Side-chain replacements in a minibinder against a DUF4398 protein

The target is a DUF4398 domain-containing protein from Candidatus Rokubacteria bacterium, possibly one domain of it: MNRLTALGLVLVFAGGCTSAQGWPFVGPSAPPALLARADRLVEQGSYEAAVAAYDEFLARHVDDGAVPRARMSRGAAAAVVAARAELAKLKQESAKLNQEIARLNEELVKREADLTKVREDLERLKQIDLLLEKRGKK

The starting design is a 63-residue minibinder: NAKEQAKEFEKLIKEIEEVAKDIIEQAKKNGPKNLKIQIKHAEILIKLGELYIKMSNAFAKSS

Predicted starting complex, target first:
């Protein structure tokens, strides 16, 4: 199931755009530079820029023999971009939860201290009340 | 390129594992002190698990 989903993303939605409506001219000598730049951007870890560069190649060179490979490479780079974004979102959600836990723990410490003080005050009042009762009986 | 992309998928898999480990450790430290917090931990872990499966499949296809 998940293997088909990942493969389907690469094969079905690899480009994410319609390259078939591109320019009528495809220069035989131009494609290596654009594709090489996109590949270099992947190697440098610049995946957002790599997706854009692959999209430019695919738009300009719709009939180039490297189109199937460029689509696959674009799809994998796009999957990295999407996964990084989702992971960053989940890290942010986790960090917010850690802050809430810390706040709740501080509140619990304050409540425990307040309860201790109330217990101490009640004991003191009980001792005073006992002393006053003894004096009142005499 | 497939080799480079497989490296990045493997890196993401390891990052997902580390984030999940941290969340599990937080949940253990706090125990069942607050049900809403426990539910939120579980929600994040489920989403991490879904992302882990996606990246494992992408890695298998790249290797």

The site is a long helical surface of the target, against which the binder lays two helices joined by a loop. Near one end are target Val42, Tyr47 and Ala76, midway are Ala83, Leu87 and Leu90, and at the far end are Leu97, Ile101 and Leu104. All structures and binding effects described here are computed, and only experiments could confirm them.

Each variant carries one replacement in the template, meaning the best binder so far. The template changes only where stated.

(1) Lys33Leu alters a loop residue that only grazes target Asn105. Predicted affinity falls, and the variant has no reliable bound arrangement. So faint an original contact does not explain the loss.

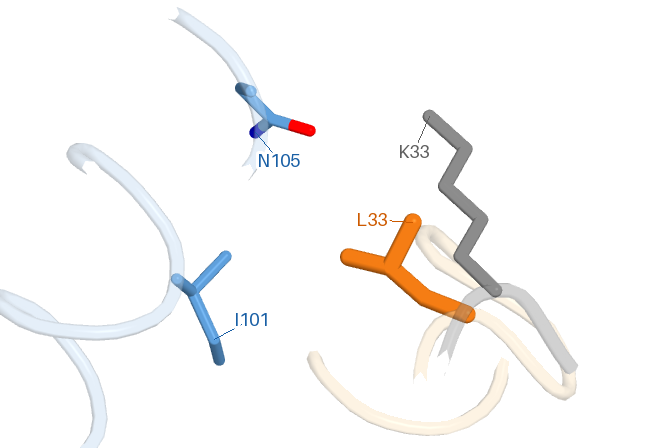
Lys33Leu near target Ile101 and Asn105, with the old side chain gray, the new one orange and target residues blue, as in all close-ups. Each close-up shows one of several predicted models, with close polar atoms joined by dashes; the text counts only contacts that most of the models share.

(2) Asn34Phe changes the next loop residue, which brushes target Leu104. The predicted effect is strongly negative, and the binder can no longer be placed with confidence. Asparagine often stabilizes a turn or caps the start of a helix, a role that a large hydrophobic side chain probably cannot fill.

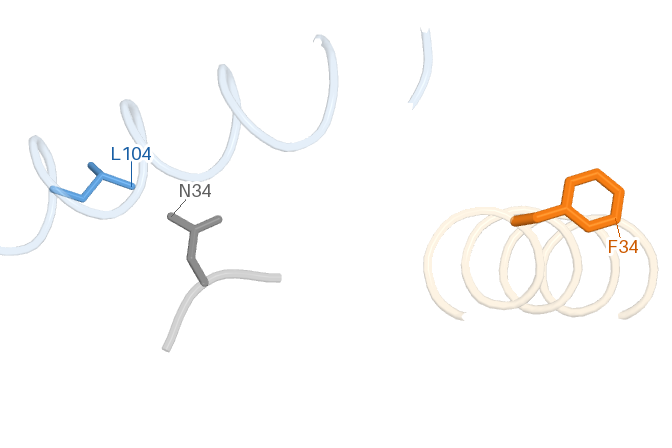
Asn34Phe overlaid on the template's pose, with target Leu104.

(3) Glu4Asp shortens an acidic side chain in the first helix that lightly touches target Val42, Glu43 and Tyr47. Predicted affinity falls sharply, with no dependable model of the complex. The charge is unchanged, so aspartate's lower helix propensity may contribute, but the contacts do not account for so large an effect.

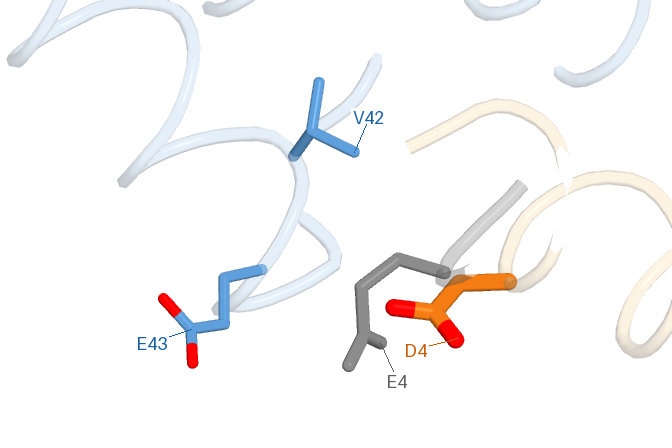
Glu4Asp overlaid on the template's pose, with target Val42 and Glu43.

(4) Glu8Leu replaces a first-helix residue that rests against target Tyr47 and Val80 and forms a salt bridge with target Arg84. The replacement is predicted to be very harmful, leaving the binding mode uncertain. Leucine could offer nonpolar contact but cannot pair with arginine, which suggests that the charge matters here.

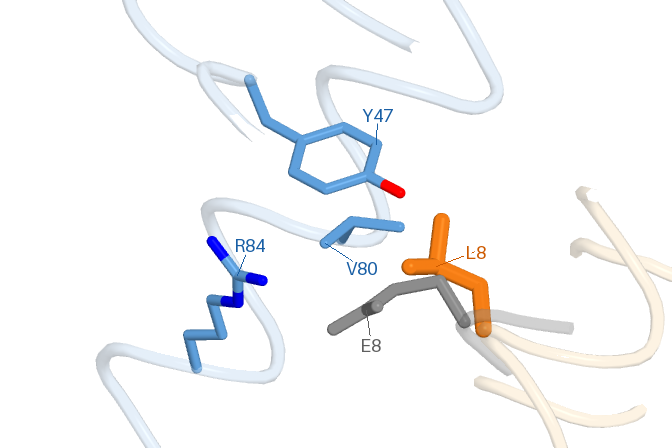
Glu8Leu overlaid on the template's pose, with target Tyr47, Val80 and Arg84.

(5) Ala58Ile enlarges a second-helix residue that has no consistent contact with the target. The predicted effect is negative, and no convincing complex emerges. A β-branched side chain may suit this helix less well than alanine, although the contacts offer no explanation.

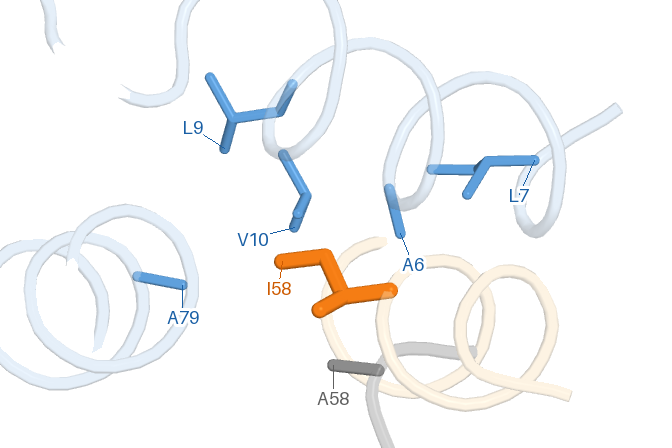
Ala58Ile overlaid on the template's pose, with target Ala6, Leu7, Leu9, Val10 and Ala79.

(6) Leu35Pro acts at the start of the second helix, where the leucine makes no lasting target contact. This replacement is predicted to be helpful, and the variant becomes the template. The proline also stays clear of the target, while distant binder Asn1 gains contact with target Asp39. Proline is well suited to the first turn of a helix, so the benefit may come from steadying the binder's own shape.

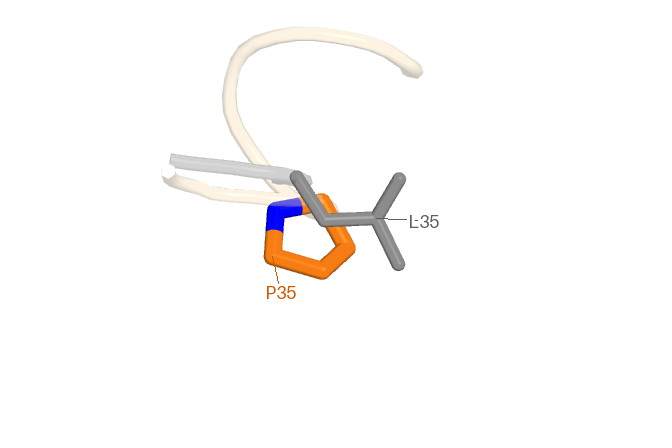
Leu35Pro, with no target residue close enough to be drawn.

(7) Leu48Asp puts a charge in the second helix where leucine lies against target Leu90. Predicted affinity drops steeply, and the binder's position becomes unreliable. The likely cause is the loss of a well-fitted hydrophobic contact, together with the cost of removing water from a carboxylate in nonpolar surroundings.

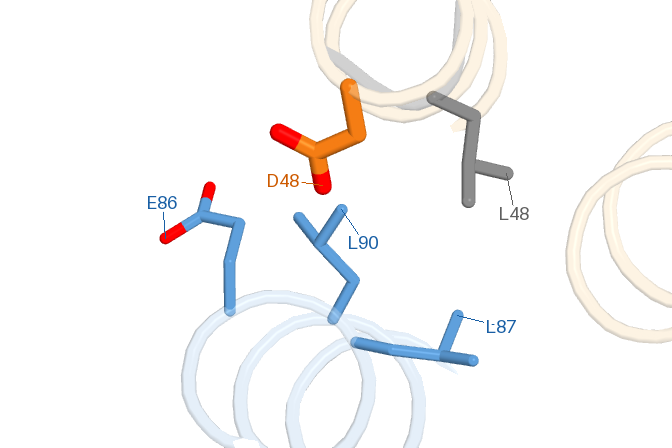
Leu48Asp overlaid on the template's pose, with target Glu86, Leu87 and Leu90.

(8) Lys33Leu is now made in the Pro35 template, where the lysine has no steady partner on the target. It is predicted to be harmless, though without benefit. The leucine finds no partner either. The contrast with variant 1 suggests that the effect of a replacement depends on its background, perhaps because the proline makes the loop more tolerant.

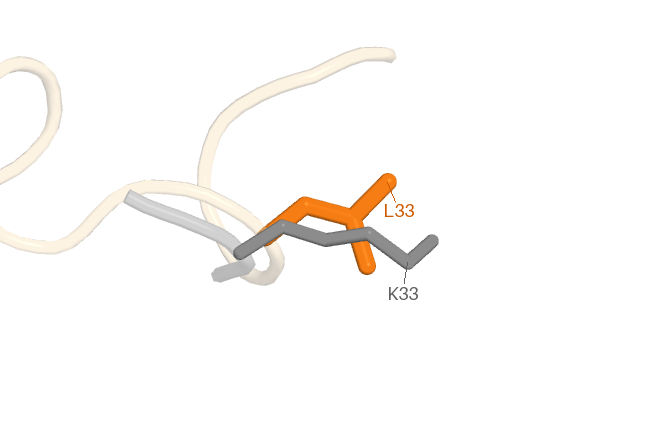
Lys33Leu with the template overlaid on the variant's pose and no target residue close enough to be drawn.

(9) Leu51Met changes a second-helix residue seated against target Ala83, Glu86 and Leu87. The predicted effect is strongly negative, and no trustworthy pose is found. Methionine is also hydrophobic, but it is longer and more flexible, so the site may require leucine's particular shape.

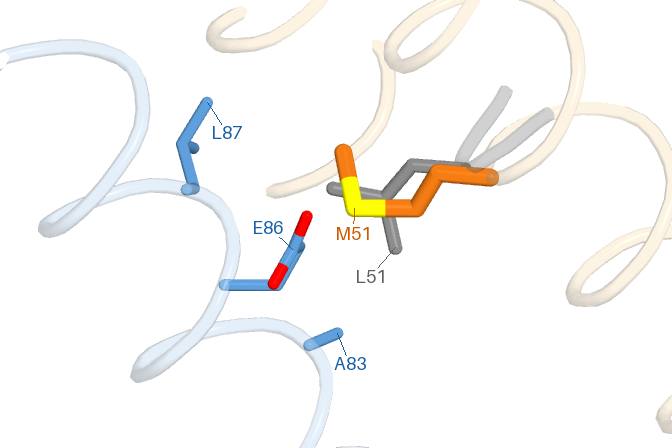
Leu51Met overlaid on the template's pose, with target Ala83, Glu86 and Leu87.

(10) Gln5Ile replaces a first-helix residue that contacts target Val42 and Ala76 and forms a hydrogen bond to the backbone of target Ser73. Predicted affinity rises, and Ile5 joins Pro35 in the template. Isoleucine gives up the hydrogen bond but keeps both nonpolar contacts. This patch apparently gains more from a hydrophobic partner than from the polar bond.

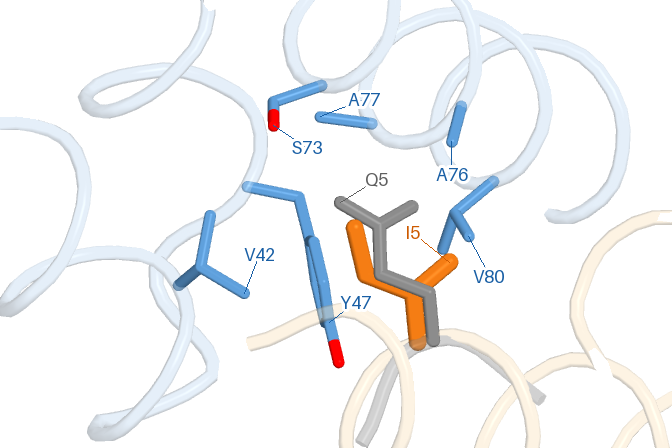
Gln5Ile among target Val42, Tyr47, Ser73, Ala76, Ala77 and Val80.

(11) Leu48Phe substitutes an aromatic ring for the leucine that meets target Leu90. The change is predicted to be very harmful. The ring reaches target Leu87 as well as Leu90, and binder Ile44 gains target Leu97. However, binder Leu12 loses target Val80, and binder Ile23 and Ile44 both lose target Ser94. The extra bulk probably disturbs the seating of both helices, so a new local contact comes at a cost elsewhere.

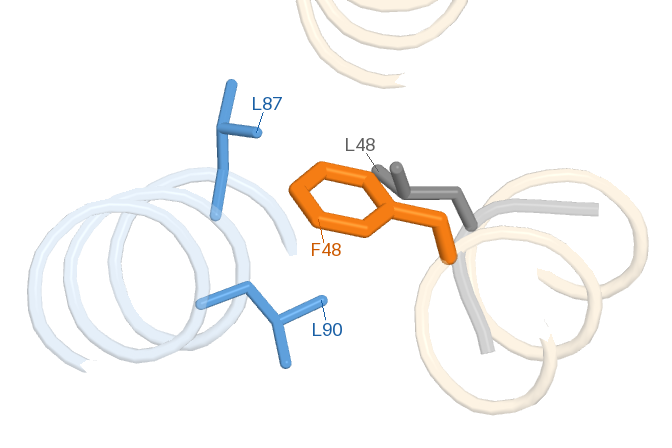
Leu48Phe beside target Leu87 and Leu90.

(12) Asn34Ile replaces the loop asparagine at the edge of target Leu104. Here predicted affinity falls. Isoleucine makes fuller contact with that leucine, while binder Ile44 parts from target Ser94. As with phenylalanine, the inference is that asparagine's support for the turn is worth more than added hydrophobic surface.

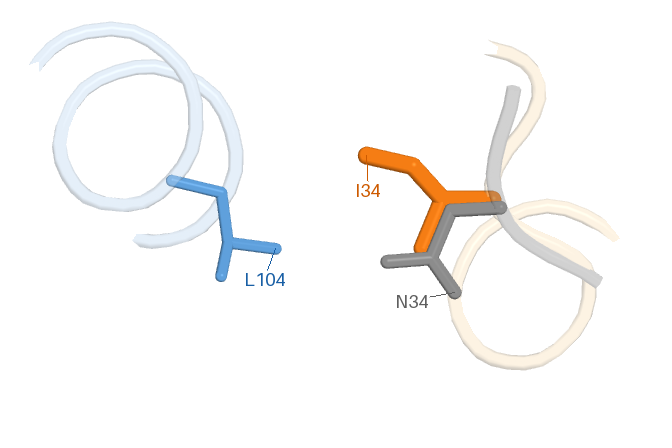
Asn34Ile near target Leu104, with the template overlaid on the variant's pose.

(13) Lys33Leu is made in the template containing Ile5 and Pro35, where the lysine again lacks a steady target contact. The predicted effect is neutral, and the leucine remains unengaged. Elsewhere, binder Ile44 trades target Ser94 for Leu90, and binder Lys47 approaches the like charge of target Lys89. Binder Ile37 loses target Leu104, and the salt bridge from binder Glu15 to target Lys91 disappears. These shifts seem to be minor or to offset one another.

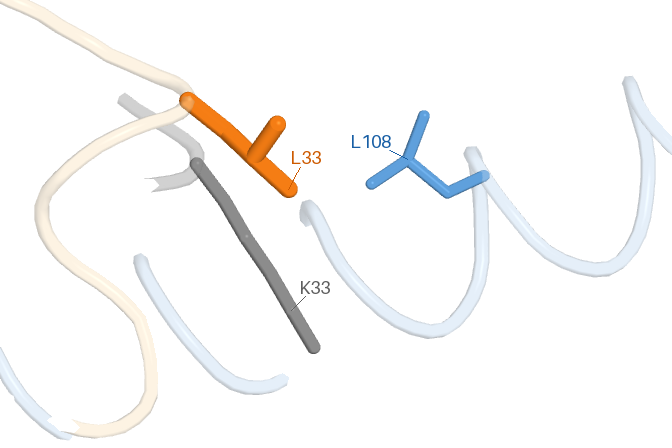
Lys33Leu with target Leu108.

(14) Asn1Gln lengthens the binder's first residue, which in the template forms hydrogen bonds with target Asp39, Tyr54 and Ser73. Predicted affinity is about unchanged. Glutamine keeps the bond to Ser73 and lies against target Asp39 and Val42. A chain end is usually flexible, which may allow either amide to find a comparable arrangement.

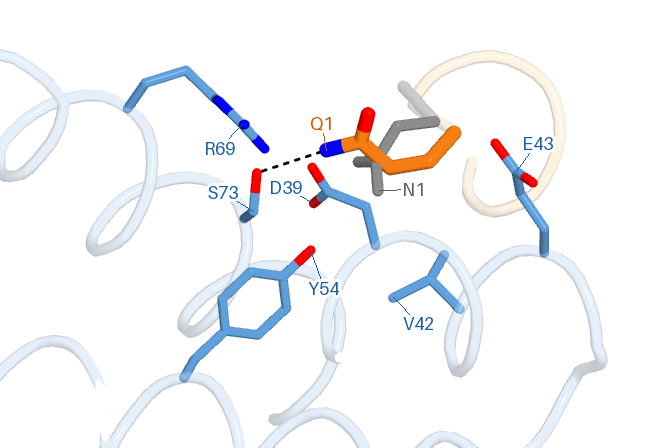
Asn1Gln among target Asp39, Val42, Glu43, Tyr54, Arg69 and Ser73.

(15) Ile5Val trims the side chain that touches target Val42 and Ala76. This is predicted to be harmless but brings no gain. Valine retains Ala76 and no longer reaches Val42, and binder Leu12 loses target Val80. A smaller hydrophobic group apparently serves about as well as isoleucine.

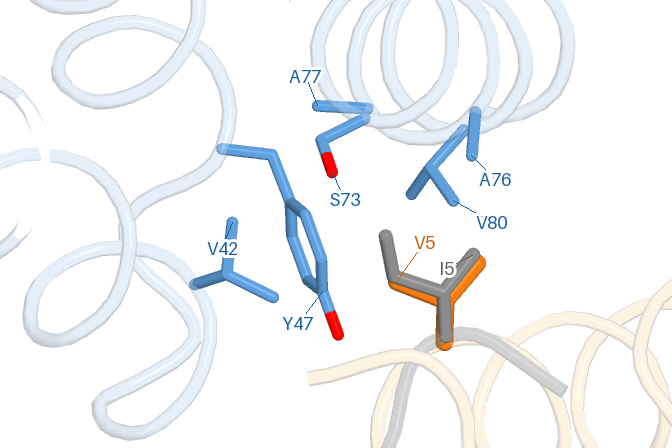
Ile5Val among target Val42, Tyr47, Ser73, Ala76, Ala77 and Val80.

(16) Ile5Phe places an aromatic ring at the same contact with target Val42 and Ala76. The predicted effect is positive, and Phe5 is carried into the template. The ring keeps both partners and adds target Tyr47, Ser73 and Ala77. The small serine and alanines probably leave a hollow that it fills better than an aliphatic side chain does. The gain comes even though binder Glu15 loses its salt bridge to target Lys91, binder Ile44 loses target Ser94, and binder Lys47 nears target Lys89.

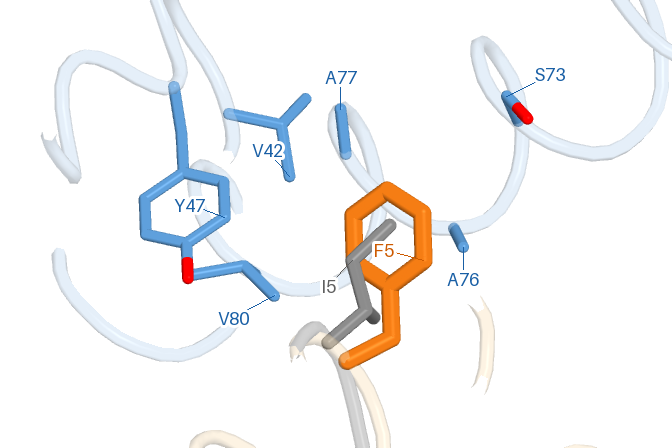
Ile5Phe among target Val42, Tyr47, Ser73, Ala76, Ala77 and Val80.

(17) Leu12Ile changes the branching of a first-helix residue that rests on target Val80. Predicted affinity stays about level. Isoleucine touches target Ala83 and Arg84 in addition to Val80, and the salt bridge between binder Glu15 and target Lys91 returns. Either isomer seems adequate, and a longer list of contacts need not mean tighter predicted binding.

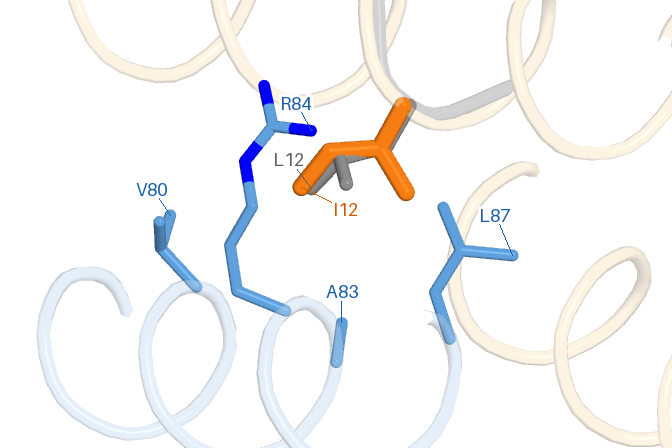
Leu12Ile beside target Val80, Ala83, Arg84 and Leu87.

(18) Val19Leu extends a first-helix side chain that lies along target Lys91. The replacement is predicted to be neither helpful nor harmful. Leucine adds contact with target Leu90, and binder Glu15 again pairs with target Lys91. There appears to be room for the larger residue, but little reward for filling it.

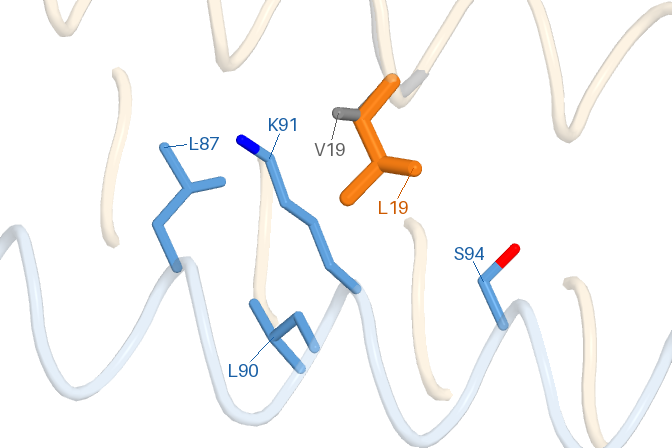
Val19Leu beside target Leu87, Leu90, Lys91 and Ser94.

(19) Leu51Val shortens the residue that meets target Ala83, Glu86 and Leu87. The predicted effect is negative. Valine keeps Ala83 and Glu86 but falls short of Leu87, and binder Phe9 loses target Ala79. Binder Lys47 leaves target Lys89 for a salt bridge with target Glu93, which does not make up the difference. Together with the methionine result, this suggests that position 51 needs both the reach and the branching of leucine.

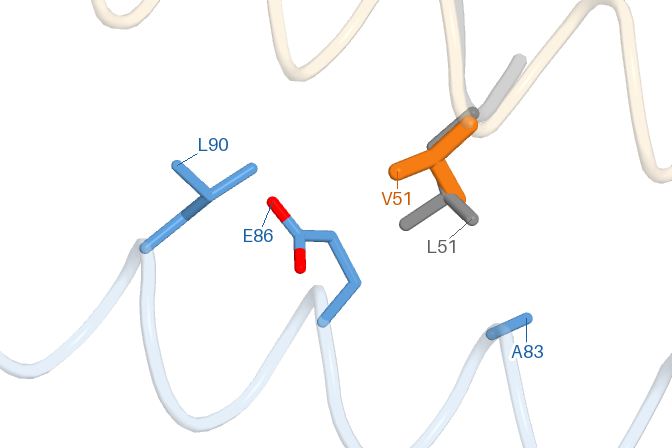
Leu51Val near target Ala83, Glu86 and Leu90, with the template overlaid on the variant's pose.

The best design overall is variant 16, which differs from the start by Gln5Phe/Leu35Pro. Its predicted binding is far better than that of the starting design, and its interface is modelled with confidence.

Its sequence is: NAKEFAKEFEKLIKEIEEVAKDIIEQAKKNGPKNPKIQIKHAEILIKLGELYIKMSNAFAKSS

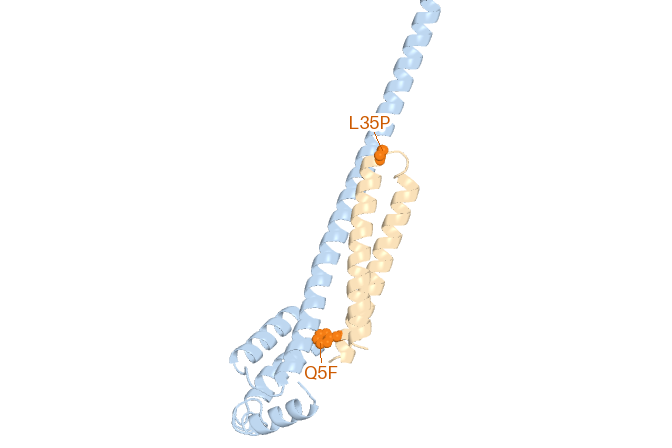
The whole final complex, with the target pale blue, the binder pale orange and the side chains that differ from the start as orange spheres.

For this target, the predictions favor a long, largely hydrophobic binder face with side chains matched to the space available. Binder position 5 does best with phenylalanine, against target Val42, Tyr47, Ser73, Ala76 and Ala77. Position 8 favors glutamate, paired with target Arg84. In the middle, positions 48 and 51 favor leucine, against target Leu90 and the patch around Ala83 and Leu87. Position 12 accepts leucine or isoleucine, position 19 valine or leucine, and position 1 asparagine or glutamine. Binder Phe9, Ile16, Ile23, Ile37, Ile44 and Met55 also line the modelled interface, though none is tested by replacement. At the turn between the helices, the predictions favor Asn34 followed by Pro35, probably for the sake of the binder's fold.

The same predictions argue against a negative charge or an aromatic ring at binder position 48, a longer or shorter side chain at 51, and hydrophobic replacements at 8 or 34. They also disfavor aspartate at 4 and isoleucine at 58, for less certain reasons, and give no incentive to replace Lys33 with leucine.